Scientist: The target is an ester cyclase from Paenibacillaceae: MTADYIDHAYQPHTVDGLKQMAIVLNTAFPDQYSTINEIIAQGDKVMVRMIMRGTHLGEFRGTAPTGNRIEATIYREYVIRDGQIAEHWALFDTAMLLRQIGAQLSFDNACKIKKD

The starting nanobody, numbered sequentially along its chain, is: EVQLLESGGGLVQPGGSLRLSCAASGRTSSINTMGWFRQAPGKGREFVATIKWIIDLTYYGDSVKGRFTISRDNSKNTAYLQMNSLRAEDTAVYYCAAPAPLVYPGKFPEHFGYWGQGTQVTVSS

Predicted structure:
């Protein structure tokens, strides 16, 4: 990653935000992995569609482990500079993930997910 | 596809150190993760360490955390495992691993598609 890396998906907007999200997901889904379904590149940009798979074996956003299998789509965008990742975006299908573990989508939970 | 070659194993006394290397060749541009696993006689493969080369994120098995360090030299397509404070329980064949194309693996052996032949590490007084 470049020294001036910007993460547009997670807080903080540095590599630490990306690392913290990885820890959260690995705690809730310790057997998680992803399959990469699509890679599209143009110029200095790369778009990736992938599916994260795993088992709900730890607490996730207030929902106790259920043992349910999960499959969640992730879209990622990267800006590449001098062979290194300079910027990152991600869109995670959180609603699908929450339904798979039996969690209720509520206004309060949605507001905590989307902090404005 | 991808070929992996481990080196650096050997016989060492308890408390000693070794550095393992895993050189990748072939279609290396698809490698997003490198991992180390080990297998002692009569046991299954145990997770040792992984490194995500994009974000410099490392994971370690509980039995080696604080003693082992995984690293990578991007220019040489080589992963390293620095093993310090070695114990008799670390005696095993050590394998490096890489994911199949289009897989972003976790820490379980079934998430990896390419394996080296292994290098023996023996810790004996």
């Amino acid at each position: 990653m470049t020294a001036d890396y910007i993460d547009h998906a997670y807080q903080p907007h540095t590599v630490d935000g990306l690392k913290q999200m990885a820890i959260v997901l690995n705690t809730a889904f310790p057997d998680q992995y992803s399959t990469i379904n699509e890679i599209i590149a143009q110029g200095d940009k790369v778009m990736v569609r992938m599916i994260m798979r795993g088992t709900h074996l730890g607490e996730f956003r207030g929902t106790a482990p259920t043992g349910n299998r999960i499959e969640a789509t992730i879209y990622r965008e990267y800006v590449i500079r001098d062979g290194q990742i300079a910027e990152h975006w991600a869109l995670f299908d959180t609603a699908m993930l929450l339904r798979q573990i039996g969690a209720q989508l509520s206004f309060d939970n949605a507001c905590k997910i989307k902090k404005d | 596809e991808v070929q992996l070659l481990e080196s650096g194993g050997g016989l060492v006394q308890p408390g000693g150190s070794l550095r393992l290397s895993c050189a990748a060749s072939g279609r290396t541009s698809s490698i997003n993760t490198m991992g180390w696993f080990r297998q002692a006689p009569g046991k299954g493969r145990e997770f040792v360490a992984t490194i995500k080369w994009i974000i410099d994120l490392t994971y370690y098995g509980d039995s080696v955390k604080g003693r082992f360090t995984i690293s990578r030299d991007n220019s040489k397509n080589t992963a390293y495992l620095q093993m310090n404070s070695l114990r008799a329980e670390d005696t095993a064949v050590y394998y490096c691993a890489a994911p199949a194309p289009l897989v972003y693996p976790g820490k379980f052996p079934e998430h990896f598609g390419y394996w080296g032949q292994g290098t023996q590490v023996t810790v004996s007084s």

Colleague: All structures here are modelled, and all effects on binding are predicted from those models rather than measured.

Scientist: What does Y104->I do in the binder?

Colleague: Y104, in CDR3, lies against target strand residue S34, and their backbones share a hydrogen bond. The edit is favored by the calculation, and this becomes the working design. I104 keeps both interactions and also packs against target M50. A compact, branched hydrocarbon probably fits beside that methionine better than a broad aromatic ring does.

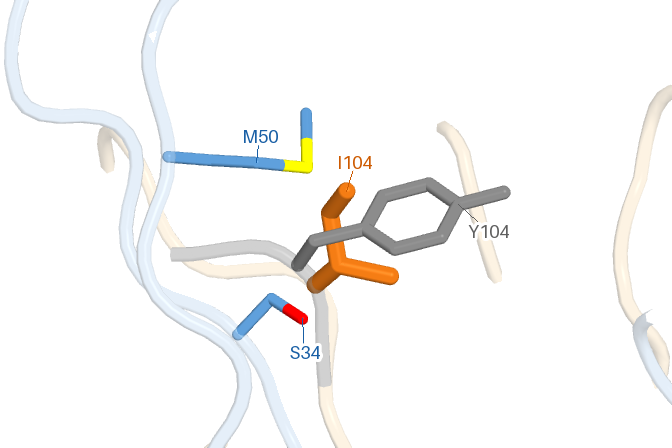
Y104->I is shown with the old side chain in gray, the new one in orange, and target S34 and M50 in blue. Throughout, dashed lines are the polar contacts of just the one model drawn; the description keeps to bonds found in a majority of the models.

Scientist: What about adding G106->V and F108->L?

Colleague: Both are in CDR3, where G106 grazes target Q32 and Y33, and F108 rests on target D31. Predicted affinity rises, so both edits join I104 in the working design. V106 now packs against Q32, while L108 stays on D31. In CDR2, binder I54 loses contact with target M1, and binder I55 with target V15 and K19. Valine may fill space and steady the loop where glycine left it flexible, but the gain could come from either edit or both.

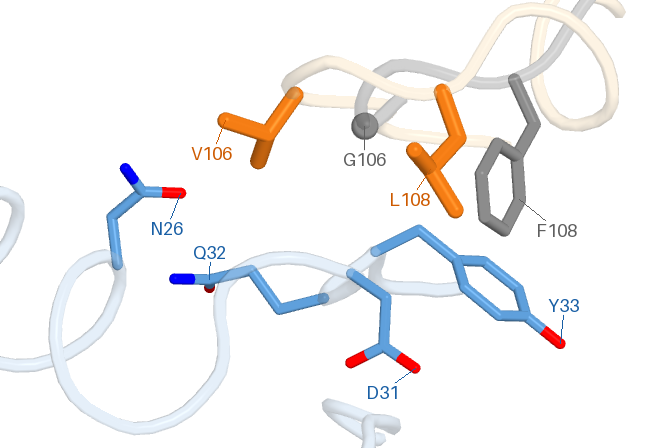
G106->V and F108->L are shown with target N26, D31, Q32 and Y33.

Scientist: How does a design with L102->M and L108->H fare?

Colleague: L102, in CDR3, packs against target I36 and makes a backbone hydrogen bond with it, while L108 touches target D31. This design comes out behind in the prediction, and both leucines stay. M102 and H108 keep the same partners, including the hydrogen bond, so the contacts don't explain the loss.

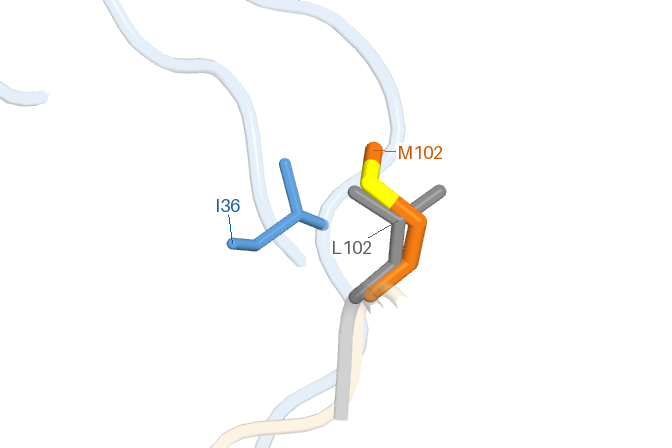
L102->M is shown beside target I36.

Scientist: And P105->Y with V106->N?

Colleague: P105 only brushes target Y33, and its neighbor V106 sits against target Q32. Predicted affinity falls steeply, so neither edit is kept. The binder can no longer be placed reliably, which leaves its new contacts unknown. Proline restricts the backbone, and replacing it may change the shape of CDR3. Exchanging valine for a polar amide could also cost packing.

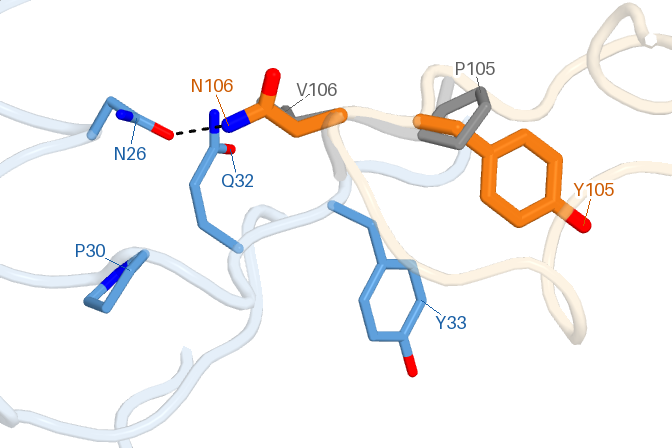
P105->Y and V106->N are shown with target N26, P30, Q32 and Y33.

Scientist: What happens with L57->W and V103->L?

Colleague: L57, in CDR2, leans on K19 in a target helix. V103, in CDR3, makes light contact with target Y33, S34 and T35. The pair is strongly disfavored by the calculation, and the working design stands. The modelled complex is too uncertain to read contacts from. Both edits add bulk, so crowding is a possible cause, though it can't be assigned to either site.

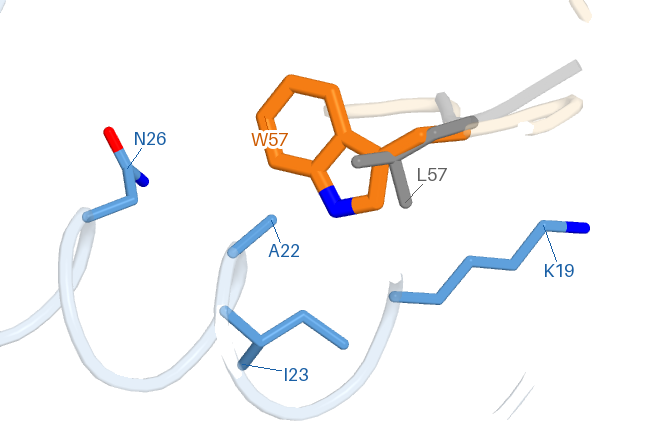
L57->W is shown with the variant laid onto the earlier design's pose, near target K19, A22, I23 and N26.

Scientist: Suppose the edits are I104->F and K107->W.

Colleague: In the working design, I104 has its backbone bond to target S34 and packs against S34, I36 and M50. K107, also in CDR3, lies on target loop residue P30. This design comes out far behind and is set aside. No dependable binding arrangement emerges. A ring at 104 may fit poorly, as the comparison of tyrosine with isoleucine suggests, but the large tryptophan could be responsible too.

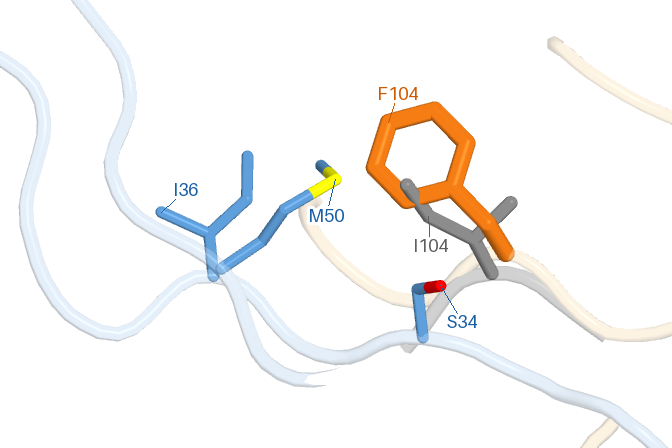
I104->F is shown with target S34, I36 and M50.

Scientist: What does L102->N do on its own?

Colleague: L102 meets target I36 through both packing and a backbone hydrogen bond. Predicted affinity is essentially unchanged, and the working design keeps leucine. N102 loses the packing but retains the bond. That suggests the backbone pairing matters more here than the hydrophobic contact, since main-chain groups can bond to a strand with many different side chains attached.

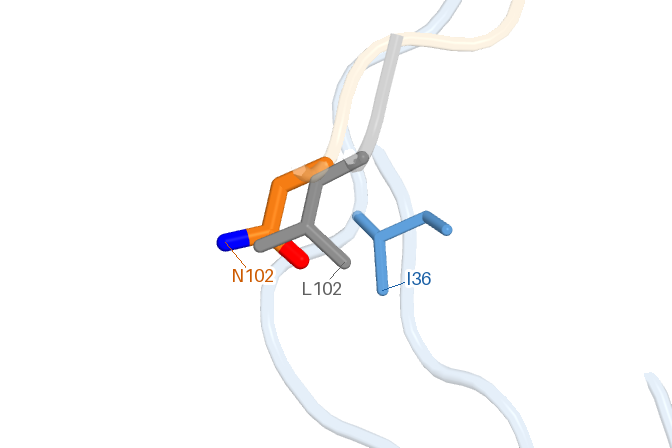
L102->N is shown next to target I36.

Scientist: How about I104->V together with K107->L?

Colleague: I104 reaches target S34, I36 and M50, and K107 touches target P30. The calculation disfavors this design, so it isn't carried forward. V104 holds the backbone bond and still packs on S34 and I36, but it misses M50. L107 lies against target N26 instead of P30. Valine is a carbon shorter than isoleucine and may be too small to span the patch, although the shift at 107 could also account for the decline.

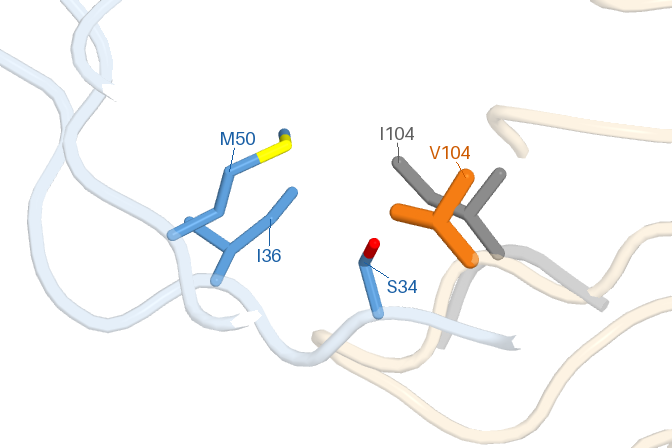
I104->V is shown alongside target S34, I36 and M50.

Scientist: What about I104->Y, which restores the starting residue?

Colleague: It replaces the isoleucine on target S34, I36 and M50, this time with binder V106 and L108 present. Predicted affinity falls sharply, and I104 stays. Y104 keeps the backbone bond and touches I36 and M50, but no longer packs against S34. Binder I54 regains target M1, and binder I55 regains target V15 and K19. My inference is that the ring seats the binder differently, and that those extra contacts don't make up for a poorer fit at the strand. Simply touching M50 appears to be insufficient.

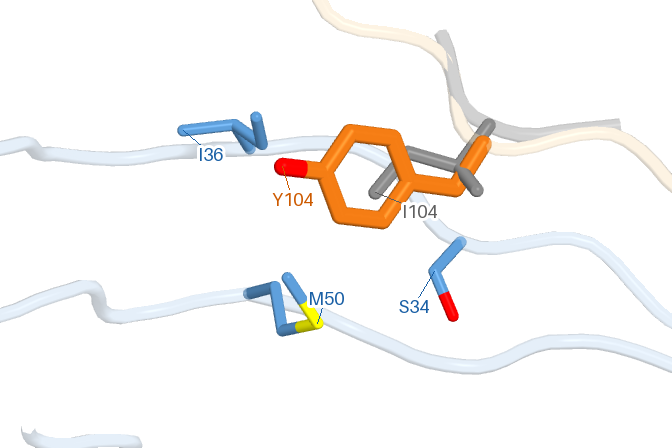
I104->Y is shown with target S34, I36 and M50.

Scientist: Where do L57->T and I104->T leave things?

Colleague: L57 rests on target K19, and I104 covers target S34, I36 and M50. The design comes out far behind in the prediction, and both edits are dropped. Its position on the target is unresolved. Threonine branches like isoleucine, but it is smaller and carries a hydroxyl. It may offer too little nonpolar surface to I36 and M50, to the hydrocarbon stem of K19, or at both sites.

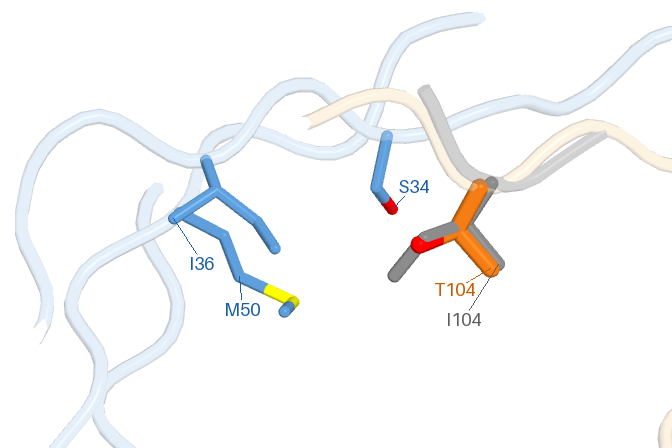
I104->T is shown near target S34, I36 and M50.

Scientist: And if D56->N is paired with P105->F?

Colleague: D56, in CDR2, skims target K19, much as P105 skims target Y33. The calculation strongly disfavors the pair, leaving the working design as it is. There is no trustworthy structure to inspect. Removing the negative charge might weaken an attraction to the lysine, and removing proline might disturb the loop. Both designs with an aromatic residue at 105 fall far behind, but each has another edit, so proline's role remains unproven.

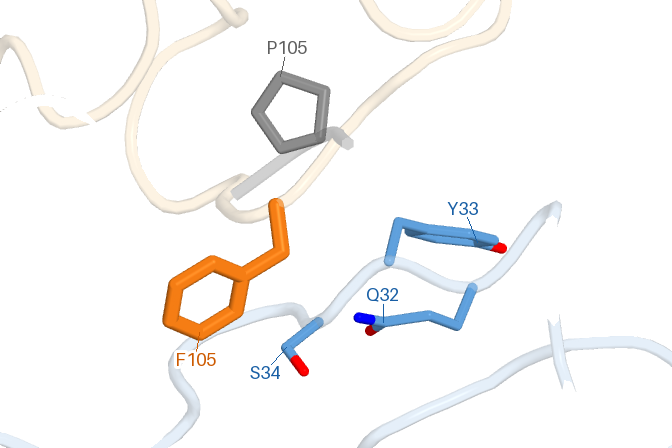
P105->F is shown with target Q32, Y33 and S34.

Scientist: What is predicted for L57->E with I104->H?

Colleague: These again replace the leucine on target K19 and the isoleucine on target S34, I36 and M50. Predicted affinity falls a long way, and neither edit is adopted. Glutamate could in principle pair with lysine, but the model gives no reliable placement to support a salt bridge. Both edits put polar groups where hydrocarbons were packing, and histidine also brings a ring to 104. Any of these changes could contribute.

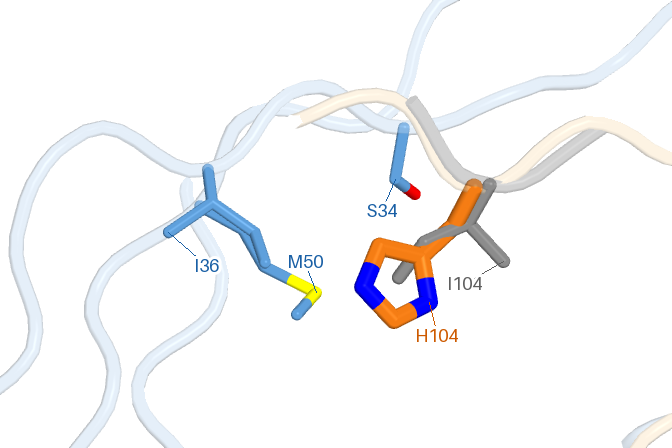
I104->H is shown beside target S34, I36 and M50.

Scientist: How does V103->A compare?

Colleague: V103 has only glancing contact with target Y33, S34 and T35. The design comes out about level, so valine remains. A103 just brushes S34, while binder I54, I55 and L57 pick up contacts with target M1, V15 and I23, respectively. The valine side chain probably contributes little, or else the added CDR2 contacts offset its loss.

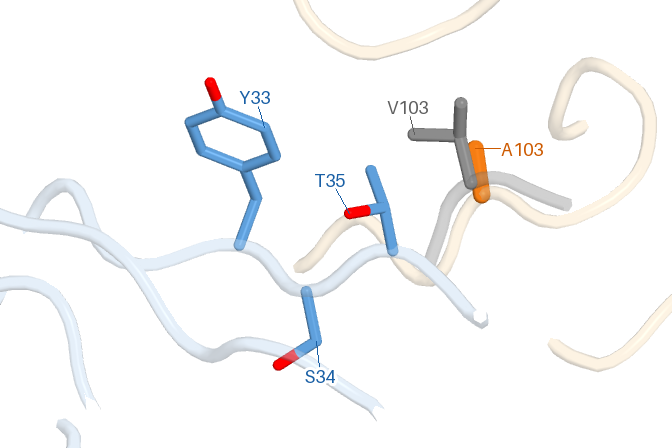
V103->A is shown with target Y33, S34 and T35.

Scientist: What about I104->L alone?

Colleague: I104 is bonded to the backbone of target S34 and packed against S34, I36 and M50. Its isomer comes out behind in the prediction, and isoleucine is retained. L104 has all the same partners, and binder I54 gains target M1 while binder I55 gains target V15 and K19. The contacts alone therefore don't account for the result. Shape may matter, since isoleucine branches closer to the backbone, which generally suits an extended chain and could give a snugger fit.

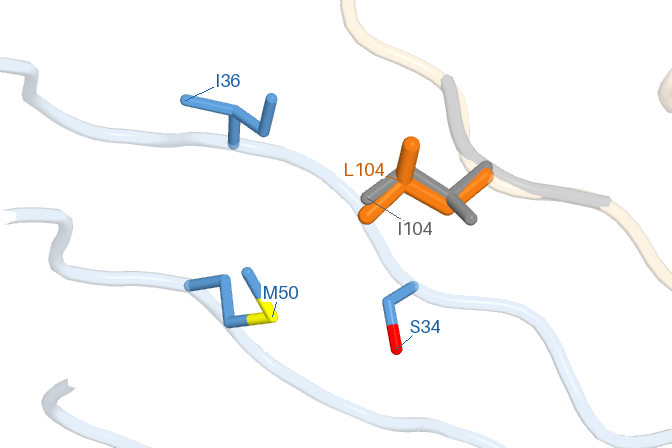
I104->L is shown alongside target S34, I36 and M50.

Scientist: And I55->A combined with I104->N?

Colleague: I55, in CDR2, packs against target M1 and the helix residue L18, while I104 sits on target S34, I36 and M50. This design is heavily disfavored by the calculation and is not kept. A55 touches target K19 instead of its former partners. N104 keeps the bond and packing with S34 but loses I36 and M50. Elsewhere, binder I54 gains target M1 and L18, binder K107 hydrogen-bonds to the backbone of target P30, and binder L108 leaves target D31. Reduced hydrophobic packing at the edited sites is a likely cause, though their shares can't be separated.

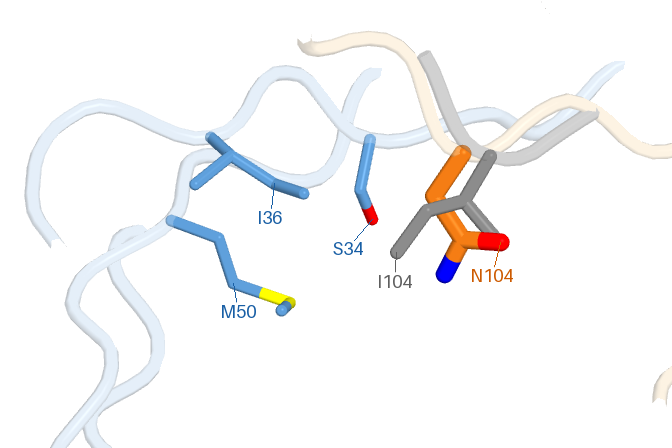
I104->N is shown with target S34, I36 and M50.

Scientist: Which design is best overall?

Colleague: The working design carrying Y104->I, G106->V and F108->L. It comes out far ahead of the start in the prediction, and its interface is modelled with confidence. Its sequence is: EVQLLESGGGLVQPGGSLRLSCAASGRTSSINTMGWFRQAPGKGREFVATIKWIIDLTYYGDSVKGRFTISRDNSKNTAYLQMNSLRAEDTAVYYCAAPAPLVIPVKLPEHFGYWGQGTQVTVSS

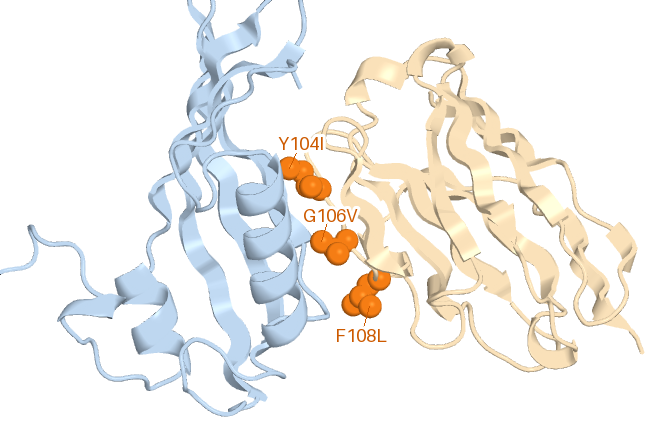
The whole final complex is shown with the target in pale blue, the binder in pale orange, and the side chains that differ from the start as orange spheres.

Scientist: So what does this target want from a binder?

Colleague: The predictions favor a CDR3 that pairs with the target strand, with backbone hydrogen bonds from binder 102 to target I36 and from binder 104 to target S34. The clearest side-chain preference is isoleucine at 104, nonpolar and shaped to fit against target S34, I36 and M50. Binder 102 tolerates asparagine, and 103 tolerates alanine.

Along the neighboring target loop, the predictions favor the aliphatic pair V106 and L108, against target Q32 and D31. The best design also has binder K107 on target P30 and binder H111 on target Y33. CDR2 supplies mostly nonpolar packing, with I54 on target I85, I55 on target M1 and L18, L57 on target K19, and Y59 on target N26, although no edit isolates their individual value.

The calculation argues directly against tyrosine at 104, and less strongly against leucine. Paired edits give less certain reasons to avoid other rings or smaller or polar residues there, replacing P105 or K107, shrinking I55, or making L57 bulky or polar. Extra contacts are no guarantee of higher predicted affinity, and the fit at the strand appears to matter more.